A minibinder against a Burkholderiaceae copper(I)-binding protein

The surface that the binder covers on this copper(I)-binding protein from Burkholderiaceae runs across several strands and onto neighbouring loops and short helices. It mixes hydrophobic side chains with polar groups, acidic residues and exposed backbone. The binder, 67 residues long, lays two helices against it. All structures and binding outcomes described here come from computation rather than measurement.

Target sequence: MRFISLLIGAVSFLSVCAHAQTIPAVTLPFETHAAYFSREVTSPTILDPQVFVHDKNARAERHWQGIEHVAGVRNAQVDDASATDLYTARGTPLGMTAGQWFTAGGIVILKPRADGREDVTVQLHGLKPGGKFSLFENHFDQQPTGFTPVDGKGSGNSFVADSNGFASVSMITPVRMNHANAVLVVYHSDNETHGSERGAIGETAHHQLIARVPDLQTN

Starting binder sequence: MSEREERREALEEARKALLRVSAIFFEENGPKLNDPSISPEEREVILRIFRFFSEVRREILRLLSRA

Co-folded model of the target and the binder:
């Protein structure tokens, strides 16, 4: 009977259609780490946990993010005057003013690859001209929060801002990011990068900008 | 919701909208900054607009700090 041969051809067409699905690229805005942090801890003041201003009345303490700072400095706030010089937790110059630090911004573009890797491009402005930076990925699903170099190996995750305080850099991350992750821009106040390590947080390495990855599957 | 909570919610909505608008501008104009044929004048205009969006964002954060 000739009716059984027609059913086999239809299954082959369904298999071909199943292989075409891709995840589209997404563009995410950076926000200042101060704004992100202050929202996460529900602070009424928008403060930066990792950079400081002179305050002759400030005592030495260990406070935000477990960072110990010397006497004579307090955490910088978004309300600080734009010309105010910034300092490290050790009271050494950061090499930036509050105006420079809090007006940086940019985007990250995430383009998934078919092999499960992802192209990561950042475009940044308002950086310290000639300043040294590195890109890290936050892992909020780890306890404590994990930090890995965006390029995976830490051999290509650093860059120098140009004379206009602009940077445009691309790299490949080994595993596609998801909503447990963020892209993090780290400024190096000692002009040293450390590959797969951020450095001493609040002393020589400072989180300036963050872009949290949203849930890319549901919206 | 209290009047204070309504004002804070409005400022947060403004902050989010500004981030989205600035991201659209970056996506359209950011690639031009890597184009060697771009004039110095056009490059400077794009960078000034980026800086303007960041300054407005900072002012919204200052308003949120005073809420």
């Amino acid at each position: 009977m000739r009716f059984i041969s027609l059913l086999i051809g239809a299954v082959s067409f369904l298999s071909v259609c199943a292989h075409a699905q891709t995840i589209p690229a997404v563009t995410l805005p950076f926000e200042t780490h101060a704004a992100y942090f202050s929202r996460e801890v529900t602070s009424p003041t928008i403060l930066d946990p990792q950079v400081f201003v002179h305050d002759k009345n400030a005592r030495a303490e260990r406070h935000w993010q477990g960072i110990e700072h010397v006497a004579g400095v307090r955490n910088a706030q978004v309300d600080d005057a734009s010309a105010t010089d910034l300092y490290t937790a050790r009271g050494t110059p950061l090499g930036m003013t509050a105006g420079q630090w809090f007006t940086a911004g940019g985007i990250v573009i995430l383009k998934p690859r078919a092999d499960g890797r992802e192209d990561v491009t950042v475009q940044l402005h308002g950086l310290k001209p000639g300043g040294k930076f590195s890109l890290f990925e936050n892992h909020f699903d780890q306890q404590p929060t994990g930090f890995t170099p965006v390029d995976g190996k830490g051999s290509g995750n650093s860059f120098v801002a140009d004379s206009n305080g602009f940077a445009s850099v691309s790299m490949i991350t080994p595993v596609r990011m998801n909503h447990a992750n963020a892209v993090l821009v780290v400024y190096h106040s000692d002009n040293e990068t450390h590959g797969s390590e951020r450095g001493a947080i609040g002393e020589t390495a400072h989180h300036q900008l963050i872009a949290r990855v949203p849930d890319l599957q549901t919206n | 919701m209290s009047e204070r909570e309504e004002r804070r919610e409005a400022l947060e909505e403004a902050r989010k909208a500004l981030l989205r608008v600035s991201a659209i501008f970056f996506e359209e104009n950011g690639p031009k900054l890597n184009d060697p044929s771009i004039s110095p004048e056009e490059r400077e205009v794009i960078l000034r607009i980026f800086r303007f969006f960041s300054e407005v964002r900072r002012e919204i954060l200052r308003l949120l700090s005073r809420a």

At the outset, the binder's first helix crosses target Thr27, Pro29, Glu31 and Ile107. Its second runs from target Asn164 and His125 past Thr103 to Val78, Asp79 and Ile46. Each candidate is made from the baseline, meaning the best design so far, and is compared with it.

The F26L variant shows neither gain nor loss in predicted binding. In the binder's first helix, Phe26 rests against target Gly106, Ile107 and His125. Leucine keeps the glycine and isoleucine contacts but no longer reaches the histidine, while binder Ser65 settles against target Ile46. The aromatic ring appears dispensable, and the starting design remains the baseline.

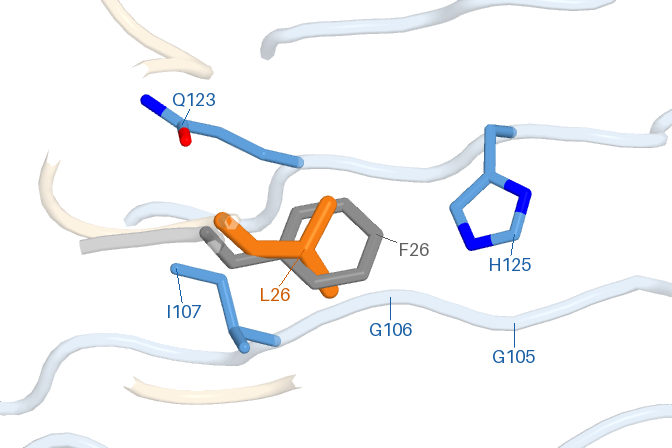
F26L beside target Gly106, Ile107 and His125, with the old side chain in gray, the new one in orange and target residues in blue. Throughout, dashed lines are the polar contacts of just the one model drawn; some don't hold up in repeat predictions, and the text doesn't count them.

A23R on the binder sends predicted binding far below the baseline. Ala23, in the first helix, lies against target Pro29. With arginine the binder adopts a different pose, in which the new side chain meets target Ile46. A long, charged residue probably cannot be accommodated where the methyl group sits, and alanine stays.

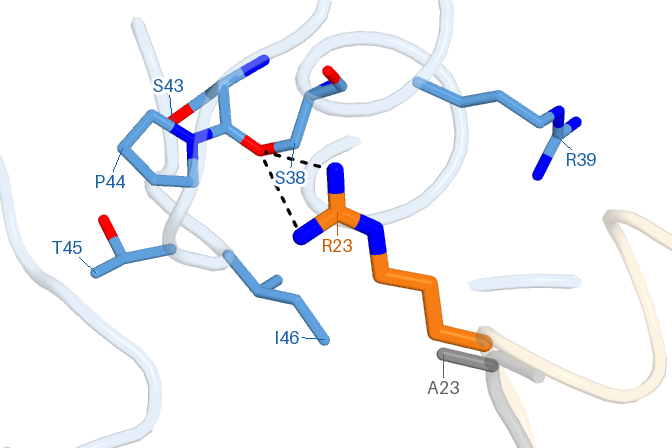
A23R, with the old binder laid onto the new pose, near target Arg39, Pro44, Thr45 and Ile46.

Upon R58L, the complex is predicted to form more readily. Arg58, in the binder's second helix, hydrogen-bonds to target Ser82 and the backbone of Val78 and Asp80, and leans on Val78 and Phe102. Leucine gives up those bonds, keeps the nonpolar contacts and adds target Thr103. Binder Arg62 takes over the bond to Ser82, and binder Ser65 gains contact with target Ile46. A hydrophobic side chain plausibly suits this patch because it covers the surface without the cost of stripping water from a charge. R58L enters the baseline.

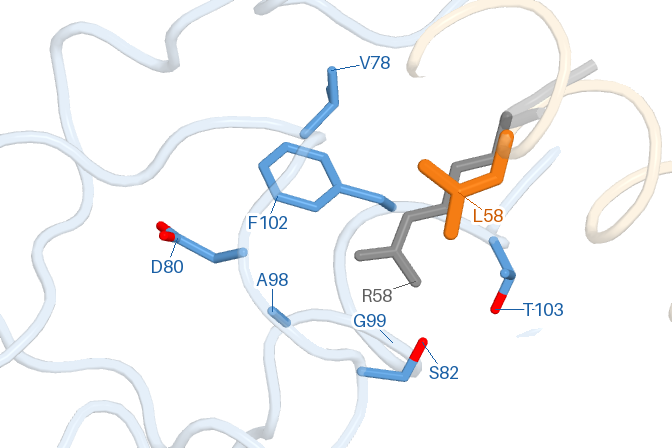
R58L among target Val78, Asp80, Ser82, Phe102 and Thr103.

According to the prediction, the L61R variant binds far worse than the baseline. One turn further along the second helix, Leu61 nestles among target Ala35, Ile46 and Val78. The arginine variant cannot be placed reliably on the target, so its contacts are unknown. The likely difficulty is a charge introduced among side chains that offer it no polar partner. Leucine is retained.

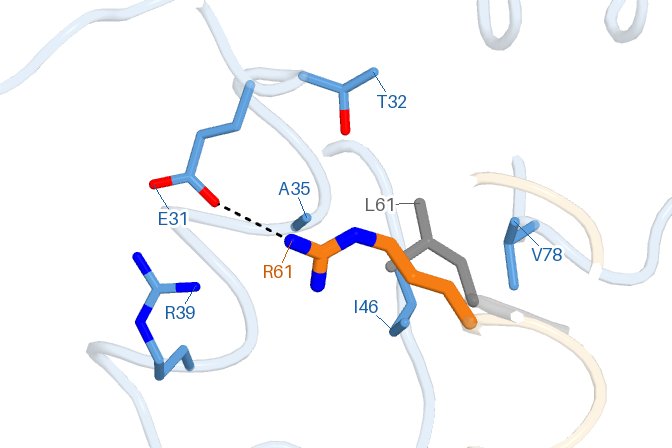
L61R with target Ala35, Arg39, Ile46 and Val78.

The L19K/E27A variant is predicted to bind worse and is dropped. Both substitutions lie in the first helix. Lysine touches target Pro29 as Leu19 does, but alanine loses the hydrogen bond and packing of binder Glu27 with target Thr27 and only grazes Ile107. Binder Leu58 also loses contact with target Val78. The missing hydrogen bond is a reasonable suspect, as is the new charge beside a proline ring, but the effects cannot be separated.

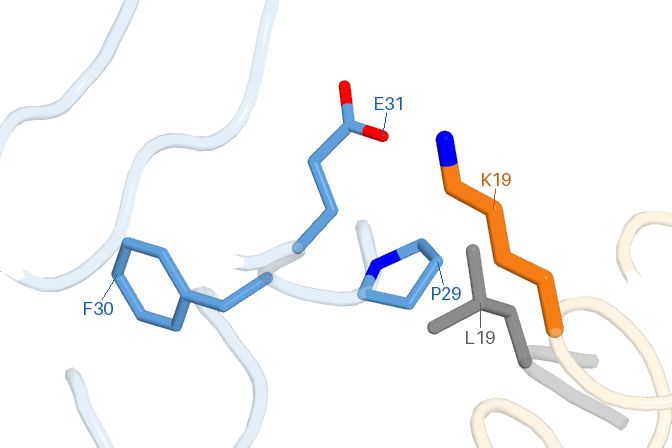
The L19K substitution of L19K/E27A, beside target Pro29, Phe30 and Glu31.

S65E on the binder lowers predicted binding relative to the baseline. Near the end of the second helix, Ser65 touches target Ile46 and hydrogen-bonds to its backbone. Glutamate lies against target Thr45 and Ile46 without that bond. Its larger, charged side chain finds no complementary partner, which may account for the decline, and the substitution is discarded.

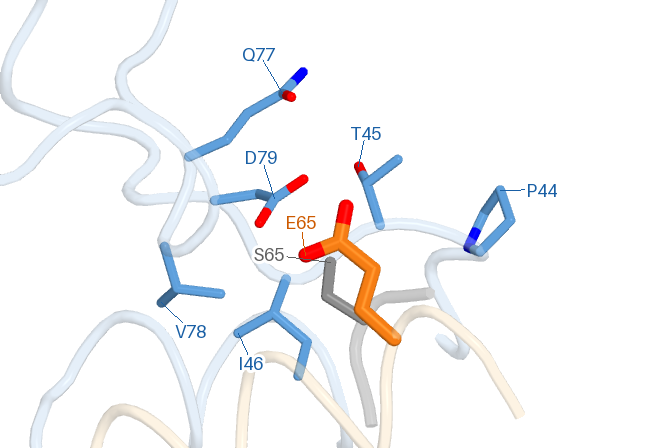
S65E next to target Pro44, Thr45, Ile46 and Asp79.

Upon P31T, the modelled complex forms about as readily as before. Proline and threonine alike only brush target Gln123 from this first-helix position. The site seems too peripheral for the exchange to matter, and the baseline is unchanged.

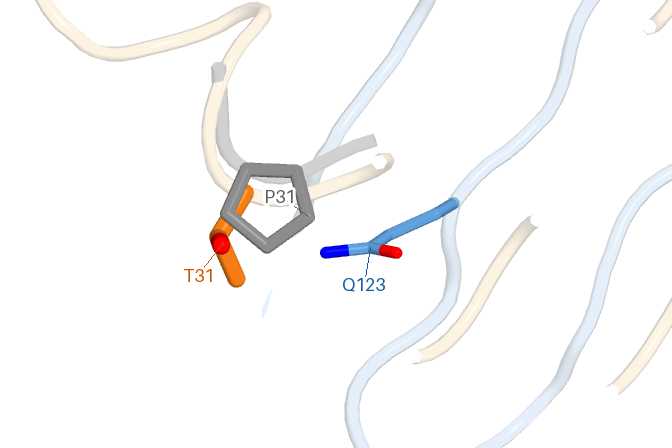
P31T near target Gln123.

According to the prediction, F26L, now made on the design carrying R58L, binds better than the baseline. Here binder Phe26 contacts target Gly106, Ile107, Gln123, Leu124 and His125. Leucine keeps Gly106, Ile107 and Gln123, and at the far end of the interface binder Arg66 comes to rest against target Asp79. The contacts do not clearly explain the gain, although a smaller side chain may let this version of the binder seat itself more comfortably. A substitution that is neutral in one background can thus help in another, and F26L is carried forward.

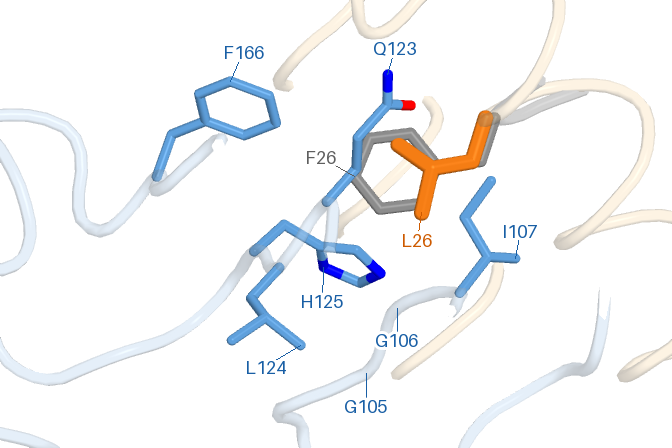
F26L with target Gly106, Ile107, Gln123, Leu124 and His125.

The L47F/F50L variant is predicted to bind better and becomes the baseline. The pair shifts an aromatic ring by one turn along the second helix. Leu47 touches target Asn164, whereas Phe47 reaches both Asn164 and Phe166. Binder Phe50 touches target His125 and Phe166, whereas Leu50 keeps only His125. Binder Arg66 also loses its packing against target Asp79. The ring may meet Phe166 more favorably from its new position, but neither substitution can be credited alone.

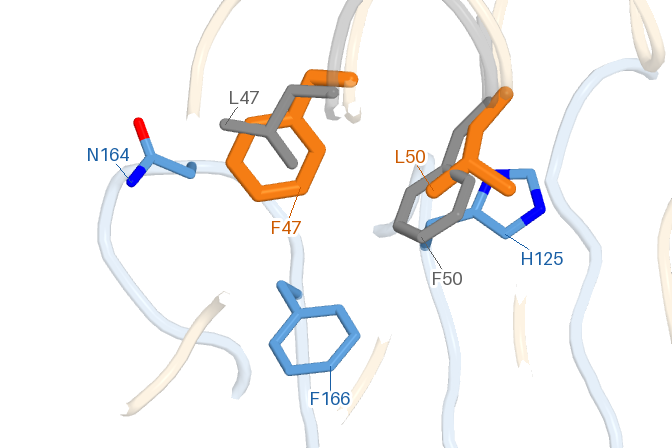
L47F/F50L facing target His125, Asn164 and Phe166.

A23S on the binder leaves predicted binding level with the baseline. Alanine now makes only glancing contact with target Pro29 and Ile107, and serine does the same. The added hydroxyl is apparently small enough to fit but gains no hydrogen bond to the target, so alanine stays.

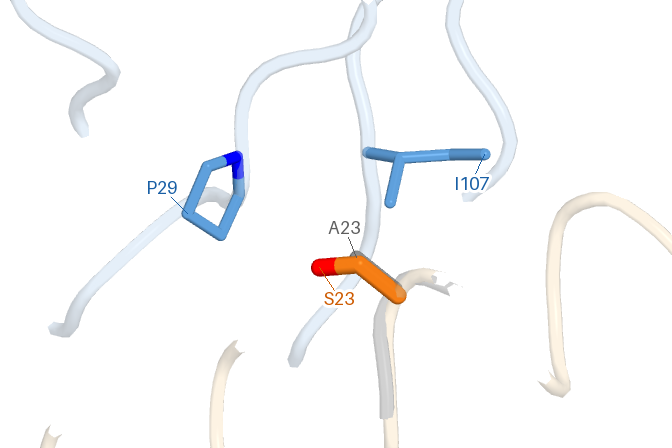
A23S beside target Pro29 and Ile107.

Upon A23L, the complex is expected to form less readily. Where alanine skims the surface, leucine presses against target Thr27, Leu28, Pro29 and Ile107. Binder Asn34 gains a hydrogen bond to target Ser168, but binder Leu26 loses target Gln123 and binder Glu27 loses target Ile107. The extra bulk probably props the helix away from its other partners. Together with the arginine and serine results, this suggests a size limit at position 23, and the candidate is set aside.

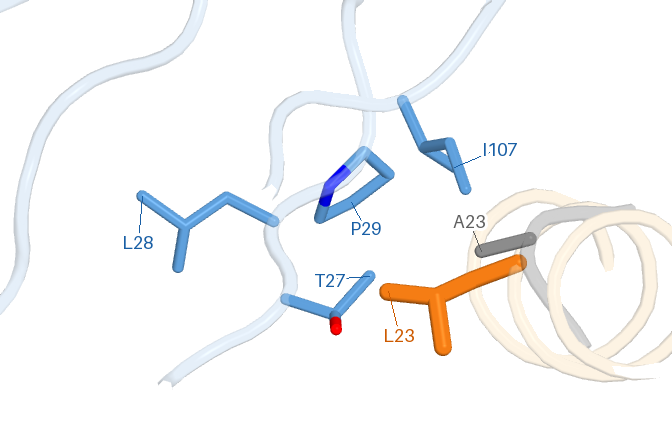
A23L with target Thr27, Leu28, Pro29 and Ile107.

According to the prediction, the R57L variant binds much as the baseline does. By this stage Arg57, in the second helix, lies at the edge of contact with target Ala104 and Gly105. Leucine finds no consistent partner, and binder Arg62 loses its packing against target Asp79. Unlike neighbouring position 58, this site seems to offer leucine no hydrophobic surface to cover. Arginine remains.

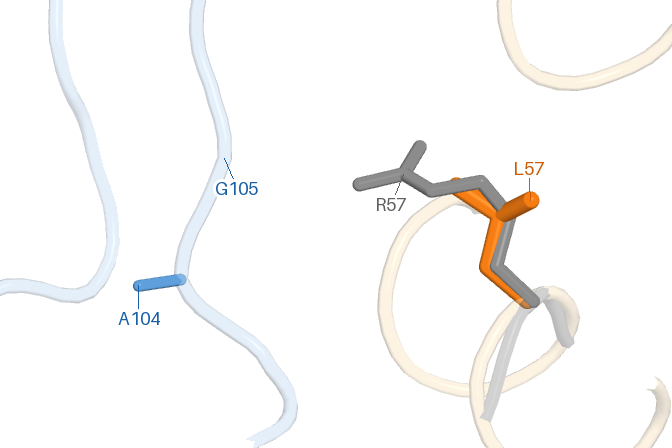
R57L near target Ala104 and Gly105.

The L58W variant brings no predicted gain and no predicted loss. Tryptophan keeps leucine's contacts with target Val78, Phe102 and Thr103, extends to Ser82, Ala98 and Gly99, and hydrogen-bonds to the Val78 backbone. Meanwhile binder Arg62 loses its bond to target Ser82. These changes may offset each other, or leucine may already cover the useful part of the patch. The baseline keeps Leu58.

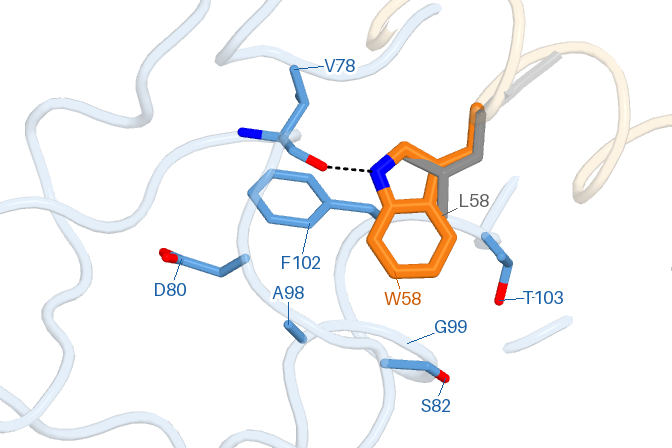
L58W among target Val78, Ser82, Ala98, Gly99, Phe102 and Thr103.

F47S/S65E on the binder takes predicted binding below the baseline. Serine at position 47 still touches target Phe166 but loses Asn164. Glutamate again lies against target Thr45 and Ile46 without the backbone hydrogen bond. Since S65E is unfavorable by itself in an earlier baseline, it could explain the decline, and the cost of removing the ring is uncertain. Neither substitution is kept.

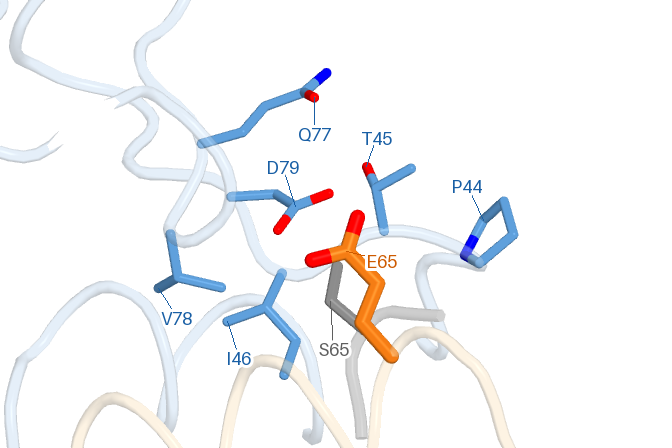
The S65E substitution of F47S/S65E, beside target Thr45, Ile46 and Asp79.

Upon S65A, the complex is predicted to form about as readily as with the baseline, which stands. Alanine keeps contact with target Ile46 but has no hydroxyl for the backbone hydrogen bond, and binder Arg62 loses its packing against target Asp79. The serine's bond therefore appears expendable, which points to size or charge as the trouble with glutamate.

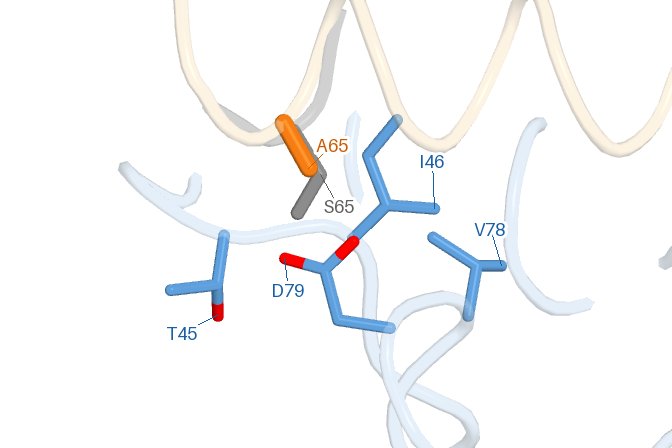
S65A next to target Thr45, Ile46, Val78 and Asp79.

The best design overall carries F26L/L47F/F50L/R58L. It is predicted to bind far better than the starting design, and its interface is modelled with confidence.

Final binder sequence: MSEREERREALEEARKALLRVSAIFLEENGPKLNDPSISPEEREVIFRILRFFSEVRLEILRLLSRA

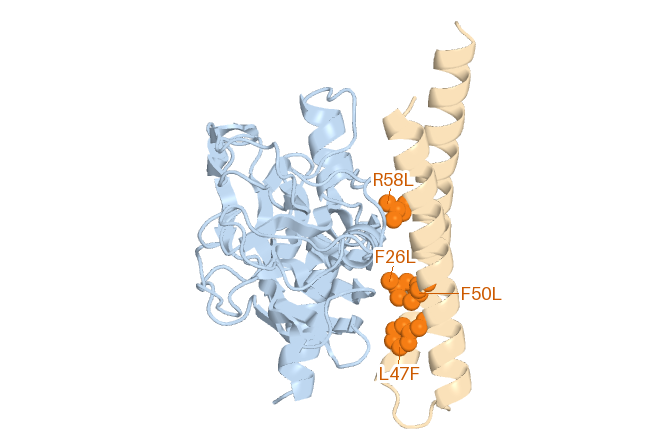
The whole final complex, with the target in pale blue, the binder in pale orange and the side chains of F26L/L47F/F50L/R58L as orange spheres.

The predictions favor a binder that presents hydrophobic side chains along its second helix. Leu61 fits among target Ala35, Ile46 and Val78, while position 58 covers target Val78, Phe102 and Thr103, with leucine serving as well as tryptophan. Binder Phe47 and Leu50 are favored as a pair over target Asn164, Phe166 and His125. On the first helix, leucine is preferred at position 26 once Leu58 is present, and position 23 calls for a small residue such as alanine or serine.

Polar contacts border this core. Binder Arg15 pairs with target Glu31, binder Arg66 with target Asp79, binder Ser54 with the target Thr103 backbone, and binder Arg62 with the target loop from Val78 to Ser82, although no candidate tests these positions. The predictions favor keeping binder Leu19 and Glu27 together, with serine or alanine at position 65. They weigh against bulk at position 23, arginine at 58 or 61, and glutamate at 65.